# Swaps in a minibinder against a Micrococcales transcriptional regulator

The target is a transcriptional regulator from Micrococcales, possibly a single domain of it.

Target sequence: MSAELDPVIHSPVRLRLLGLLTSVDSLEFGLARDELGVSDSTLSQASAALEQAGYVKPTKRRVGRSTRAWLAITDDGLLALRAYVAAIHEITGL

Starting binder: DNTWYHYVFVRELQNGGTPAEALDAVAAERAADPEIEESEDEVVAEAFYAFRRDVIENGDPNYSPEELEELDRLLEARRARRRAQ

Folding the sequences together gives this model.
Amino acid sequence: MSAELDPVIHSPVRLRLLGLLTSVDSLEFGLARDELGVSDSTLSQASAALEQAGYVKPTKRRVGRSTRAWLAITDDGLLALRAYVAAIHEITGL
Amino acid sequence: DNTWYHYVFVRELQNGGTPAEALDAVAAERAADPEIEESEDEVVAEAFYAFRRDVIENGDPNYSPEELEELDRLLEARRARRRAQ
Repeated sequence: MSAELDPVIHSPVRLRLLGLLTSVDSLEFGLARDELGVSDSTLSQASAALEQAGYVKPTKRRVGRSTRAWLAITDDGLLALRAYVAAIHEITGL
Repeated sequence: DNTWYHYVFVRELQNGGTPAEALDAVAAERAADPEIEESEDEVVAEAFYAFRRDVIENGDPNYSPEELEELDRLLEARRARRRAQ
């Protein structure tokens, strides 16, 4: 079904997160949270769903005494996002 | 802050784990990292309290005040058992 919207991507937060990650190699979790204007739990939930689909790769990095999460879109994630955009074009005629 | 362990906790819940399993997932993740100075108990508590604070401040329809109190009791029971060792 070429016009079906990927249900993992079809979420305002998850879509916006994927879009944000296309412009960087990886992004620190707190910066992504602040840019998206969401809570820690909202970002963690979105990131977990995208990780389970293979679209985002969370990694850890030590910063002082903290272990912080960093987020990166995967090759599969980029392909899936492009397919999602193509489906939107098909549905809307734009 | 320790956004990695908060993520680990929430990921386990989202994947269908119980709160006890989510605490265990954080503990396991901490144990696997040889360079961390914080104790397992510190990391587990920090991840739980970050989650709890976020639920209270931002609301989470999945968690009532009663459910948060049950989670508090679960954490305290875990901490008590480990102090006895």

All structures here are computer models, and every binding outcome is a prediction drawn from them, not a measurement.

## Mutant 1: T3S

The binder's Thr3, in helix 1, rests against target Phe29 and hydrogen-bonds to the backbones of Thr67 and Ala69. With serine there, predicted binding is about the same, and the starting design remains the parent. Ser3 makes the same contacts, which suggests that threonine's methyl group adds little.

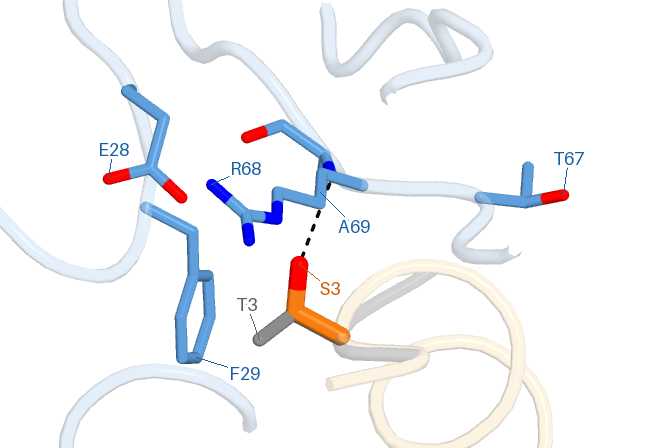
T3S near target Phe29, Thr67 and Ala69, with the old side chain in gray, the new one in orange and target residues in blue. Throughout, dashed lines are the polar contacts of just the one model drawn; the text counts only contacts that most of the models share.

## Mutant 2: Q14R

Gln14, in binder helix 1, lies against target Gln45 and Ala48 and hydrogen-bonds to the Gln45 backbone. The swap has no clear predicted effect and is not kept. The arginine still touches both residues, reaches Ala49 and trades the backbone bond for one to Gln52. It also approaches the target's own Arg14, so charge repulsion may offset any gain.

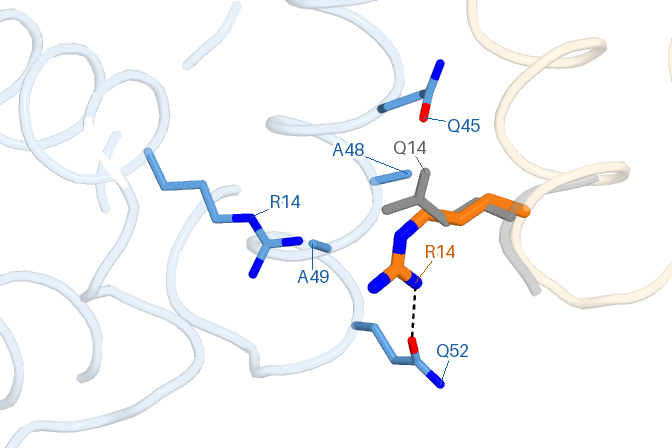
Q14R with target Arg14, Gln45, Ala48, Ala49 and Gln52.

## Mutant 3: R11Y

The binder's Arg11, also in helix 1, touches target Ala48 and forms a salt bridge with Glu51. The tyrosine mutant is a poorer predicted binder, so the parent stands. Tyr11 contacts both residues but has no charge to pair with Glu51, the likely cause. Elsewhere, binder Asn15 gains a hydrogen bond to target Gln52, and binder Asp54 loses one to Ser41.

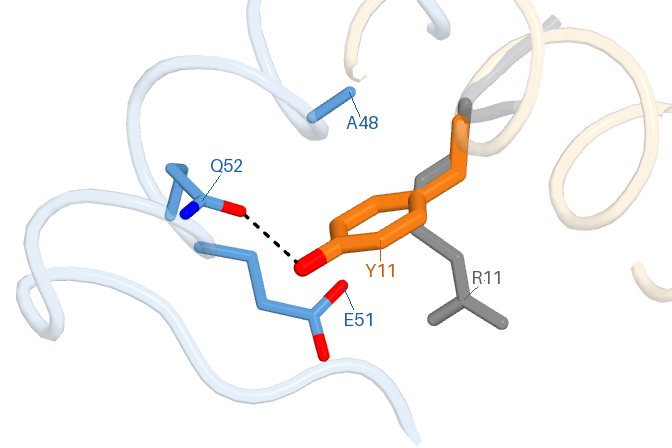
R11Y with target Ala48, Glu51 and Gln52.

## Mutant 4: E35D+I56K

Glu35, in a binder loop, only grazes target Arg62, while Ile56 in helix 3 has no lasting contact with the target. Together the swaps leave predicted binding essentially unchanged, and neither is kept. Asp35 is just as marginal and Lys56 does not engage the target, so the interface probably changes little.

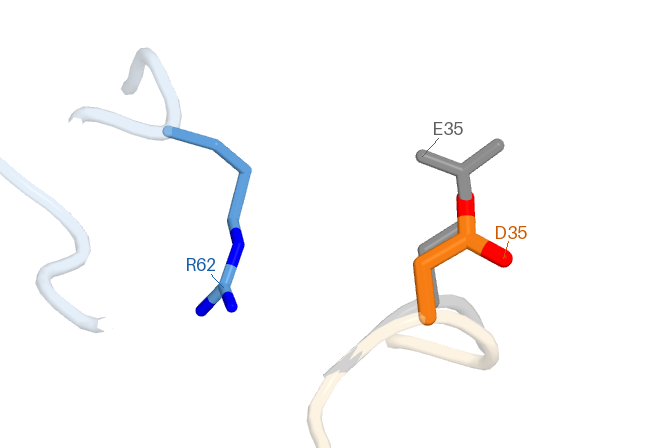
The E35D swap beside target Arg62.

## Mutant 5: E29K+I36F

Glu29, in binder helix 2, forms a salt bridge with target Lys60, and the loop residue Ile36 leans on target Arg62. This mutant is predicted to bind much more weakly and is dropped. Neither new side chain holds a contact with the target, and binder Asp54 loses its bond to the Asp40 backbone. Lys29 may be repelled by Lys60, and the phenyl ring may fit poorly where isoleucine sat, but the pair does not show which matters more.

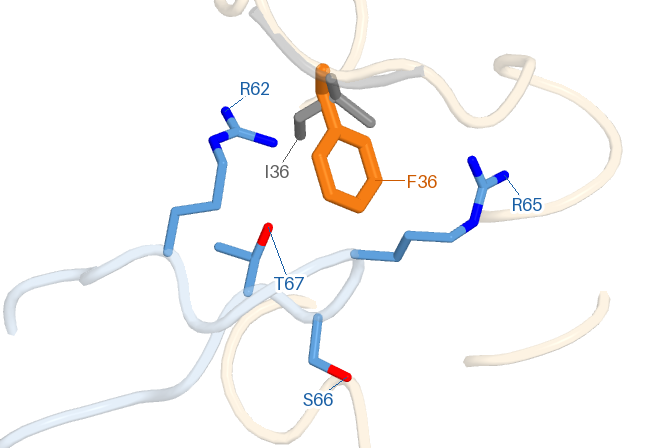
The I36F swap near target Arg62, Arg65, Ser66 and Thr67.

## Mutant 6: E35R

This swap reverses the charge of binder Glu35, which skims target Arg62. The predicted effect is negligible, and the parent is retained. Arg35 makes only glancing contact with Lys60. Binder Glu38 gains salt bridges to target Arg62 and Arg65, while binder Asp54 loses a hydrogen bond to Ser39. Position 35 seems too peripheral for its charge to count for much.

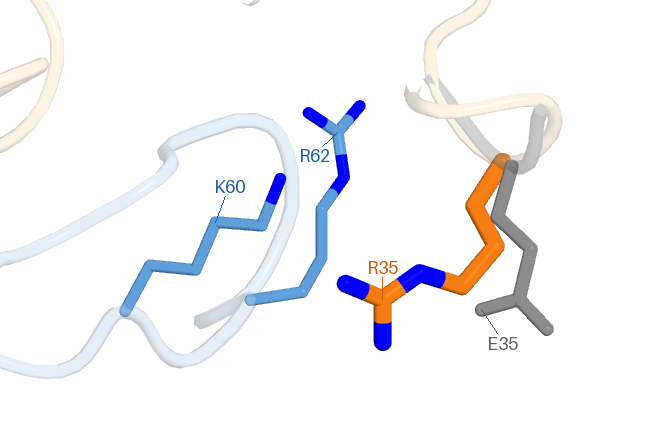
E35R with target Lys60 and Arg62.

## Mutant 7: D60N

The binder's Asp60 sits in a loop, in faint contact with target Gln45. Removing its charge gives a comparable predicted binder, which is not carried forward. Asn60 is similar in shape and touches Gln45 just as lightly. Binder Asp54 loses its bonds to the backbones of Asp40 and Ser41, with no evident cost.

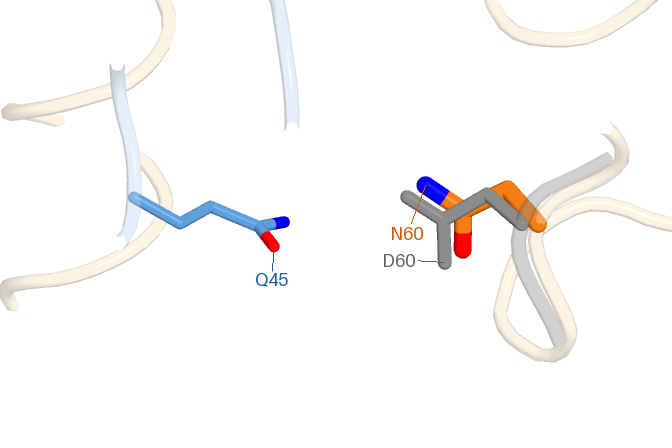
D60N beside target Gln45.

## Mutant 8: H6F

His6, in binder helix 1, lies against target Asp40 and hydrogen-bonds to Ser44. The phenylalanine mutant is a better predicted binder and becomes the parent.

Phe6 gives up the hydrogen bond but covers both Asp40 and Ser41. Binder Tyr7 gains a bond to the Ala48 backbone, while binder Gln14 and Asp54 lose theirs to the Gln45 backbone and Ser39. A larger, nonpolar ring may fit this stretch of target helix more closely and cost less to bury than histidine, even though the neighboring residues are polar.

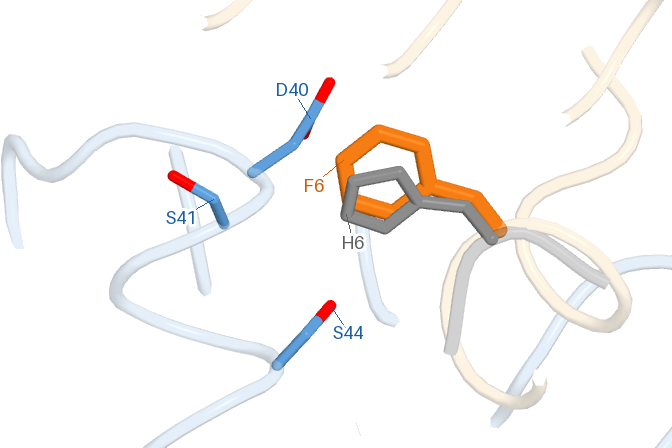
H6F with target Asp40, Ser41 and Ser44.

## Mutant 9: E35D

In the new parent, binder Glu35 hydrogen-bonds through its backbone to target Arg62. Shortening the side chain makes no real difference to predicted binding, and the swap is left out. Asp35 only brushes Arg62, so that bond appears dispensable.

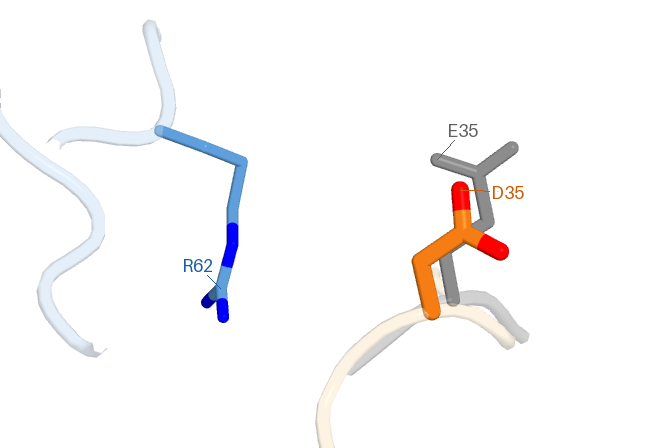
E35D next to target Arg62.

## Mutant 10: Y7S

Tyr7, in binder helix 1, nestles among target Ser44, Ser47, Ala48 and Pro58, with hydrogen bonds to Glu51 and the Ala48 backbone. The predicted effect of serine is strongly negative, and the parent keeps its tyrosine.

Ser7 makes only slight contact with Phe29 and Ser44. Binder Trp4 also comes away from target Arg68, and binder Gln14 from Ala48, although Gln14 regains its bond to the Gln45 backbone. Serine has a hydroxyl but lacks the ring that fills this space and carries the hydroxyl to its partners, which probably explains the loss.

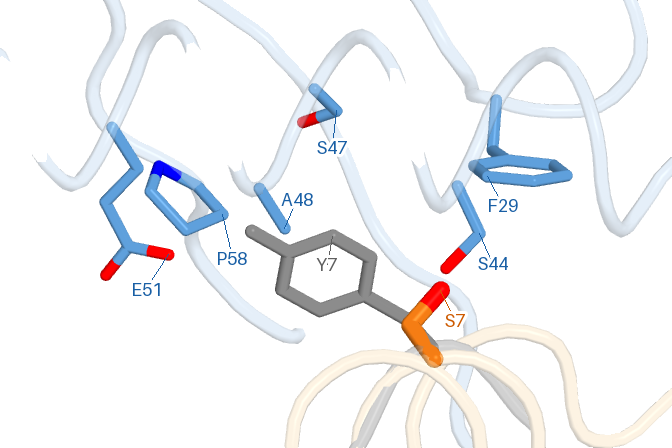
Y7S among target Phe29, Ser44, Ser47, Ala48, Glu51 and Pro58.

## Mutant 11: A28E+E35D

Ala28, in binder helix 2, has no persistent target contact, and Glu35 has its backbone bond to target Arg62. The double mutant is on a par with the parent in predicted binding and is set aside. Glu28 stays out of the interface, Asp35 is at the fringe of Arg62, and binder Gln14 recovers its bond to the Gln45 backbone. Both swaps seem to lie outside the main binding surface.

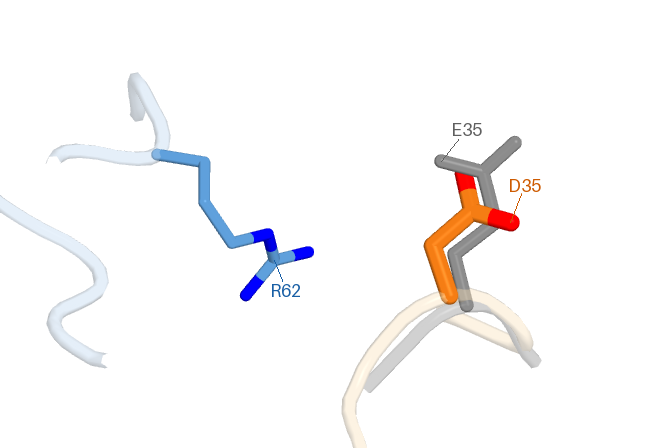
The E35D swap of this pair, with target Arg62.

## Mutant 12: A28E

Here binder Ala28, which does not engage the target, is swapped alone. Predicted binding holds level, so the parent stays. Glu28 finds no steady partner on the target, presumably leaving its charge with little to do.

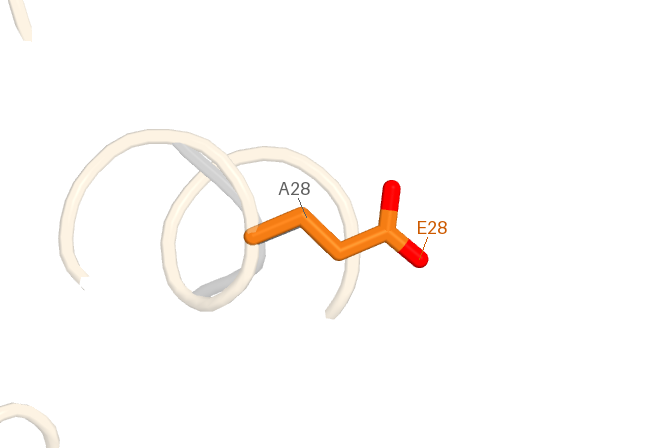
A28E, with no target residue near enough to be drawn.

## Mutant 13: F9L+V43I

Neither Phe9 in binder helix 1 nor Val43 in helix 3 is in steady contact with the target. The mutant is predicted to bind more tightly, and both swaps enter the parent.

Leu9 and Ile43 do not engage the target either. However, binder Gln14 regains its bond to the Gln45 backbone, and binder Asp60 now hydrogen-bonds to target Ser41 and Gln45. These hydrophobic swaps may adjust how the binder's helices fit together and present their side chains, though neither can be credited alone.

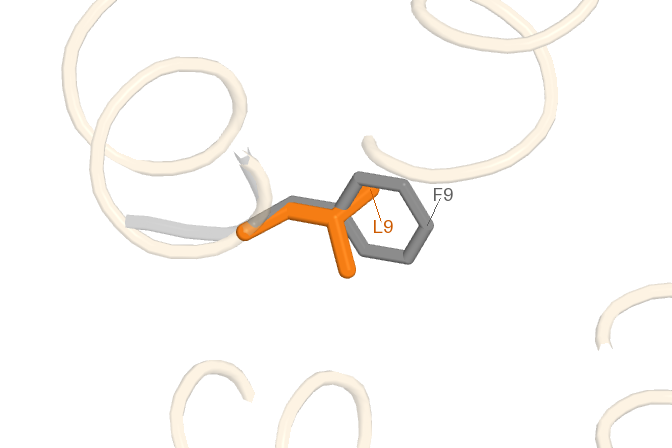
The F9L swap, with no target residue close enough to show.

## Mutant 14: V10H

Val10, in binder helix 1, sits against target Ser44 and Gln45. Histidine makes this a far poorer predicted binder, and the swap is discarded. His10 touches both residues and Ser41 as well, but binder Phe6 loses the contact it has with Ser44 in this parent, and binder Asn62 and Tyr63 lose theirs with Gln45. The bulkier, polar ring probably crowds a spot that suits a compact, nonpolar side chain.

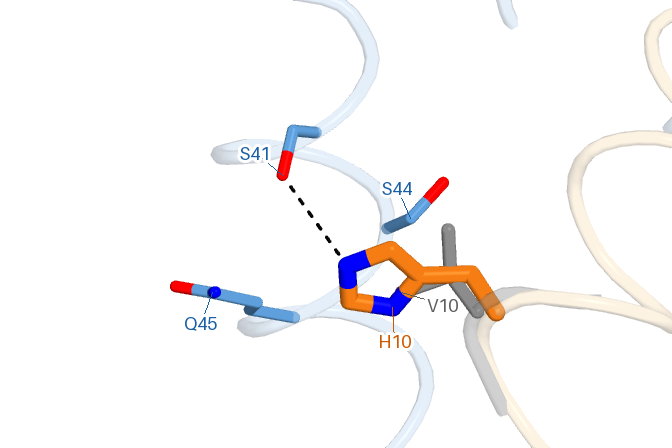
V10H with target Ser41, Ser44 and Gln45.

## Mutant 15: D72E

Asp72 lies in binder helix 4, with no stable contact to the target. The predicted effect of glutamate is positive, and this mutant becomes the parent. Glu72 also stays clear of the target, and the only interface change is that binder Asn62 no longer lies against Gln45. The contacts do not explain the gain. Glutamate generally suits helices better than aspartate, so a steadier helix 4 is one possibility.

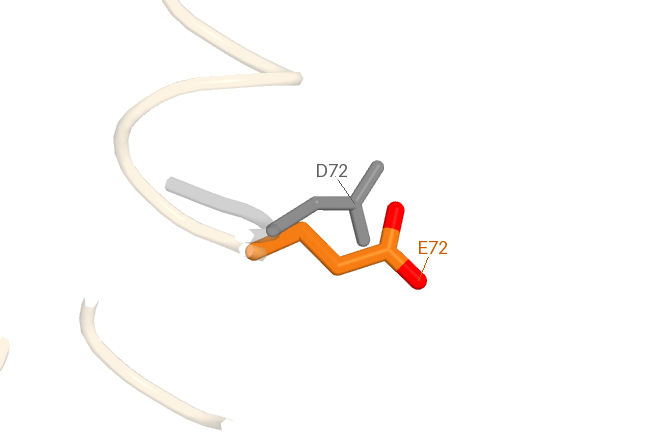
D72E, with no target residue within drawing range.

## Mutant 16: F6H

Binder Phe6, which covers target Asp40, Ser41 and Ser44, returns to histidine. The mutant is predicted to bind far more weakly, so phenylalanine stays. His6 touches Asp40 and restores the hydrogen bond to Ser44, but it leaves Ser41, and binder Tyr7 loses its bond to the Ala48 backbone. This mirrors mutant 8 and supports the idea that the ring's fit is worth more here than the bond to Ser44.

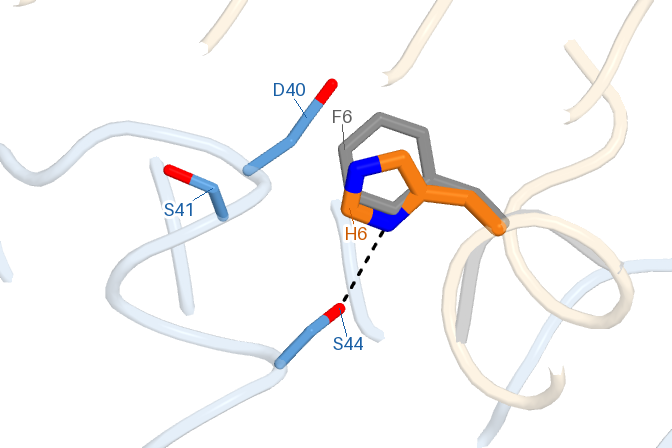
F6H with target Asp40, Ser41 and Ser44.

## Mutant 17: Q14M

Binder Gln14 touches target Gln45 and Ala48 and hydrogen-bonds to the Gln45 backbone. With methionine the predicted effect is negative, and the swap is not adopted. Met14 keeps only the contact with Gln45, and binder Asp54 loses a bond to Ser41. Since arginine was tolerated in an earlier parent, the position seems to suit a long polar side chain that can donate a hydrogen bond and still reach Ala48.

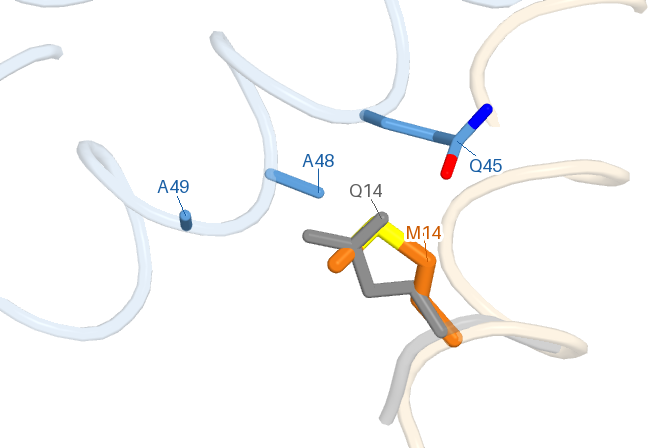
Q14M with target Gln45, Ala48 and Ala49.

## The resulting design

The best design is mutant 15, which carries H6F+F9L+V43I+D72E. It is a far better predicted binder than the starting design, and its interface is modeled with confidence.

Final binder: DNTWYFYVLVRELQNGGTPAEALDAVAAERAADPEIEESEDEIVAEAFYAFRRDVIENGDPNYSPEELEELERLLEARRARRRAQ

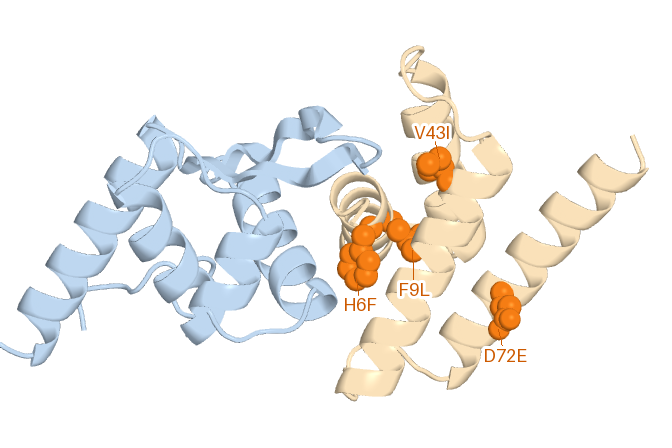
The final complex, with the target in pale blue, the binder in pale orange and the side chains that differ from the start as orange spheres.

## What the predictions favor for this target

Binder helix 1 carries the core of the interface, spanning the target helix from Asp40 to Glu51 and the neighboring strands. The predictions favor phenylalanine at binder position 6, tyrosine at 7 and a compact valine at 10. They also favor a positive charge at 11 to pair with Glu51 and a long hydrogen-bond donor at 14. Binder Trp4 lies across the strands at Pro58 to Lys60 and Thr67 to Ala69, though no swap tests it. Beside it, position 3 accepts threonine or serine.

At the edges, binder Glu29, Asp33 and Glu38 complement target Lys60, Arg62 and Arg65, and binder Ile36 rests on Arg62. Binder Asp54 and Asp60 hydrogen-bond around target Asp40, Ser41 and Gln45, although individual bonds there come and go without tracking the outcome. Binder positions 28 and 35 tolerate the swaps tried. Away from the target, the predictions favor Leu9 with Ile43, and Glu72.

The changes to avoid, by these predictions, are histidine at binder position 6 or 10, serine at 7, tyrosine at 11, methionine at 14, and Lys29 combined with Phe36.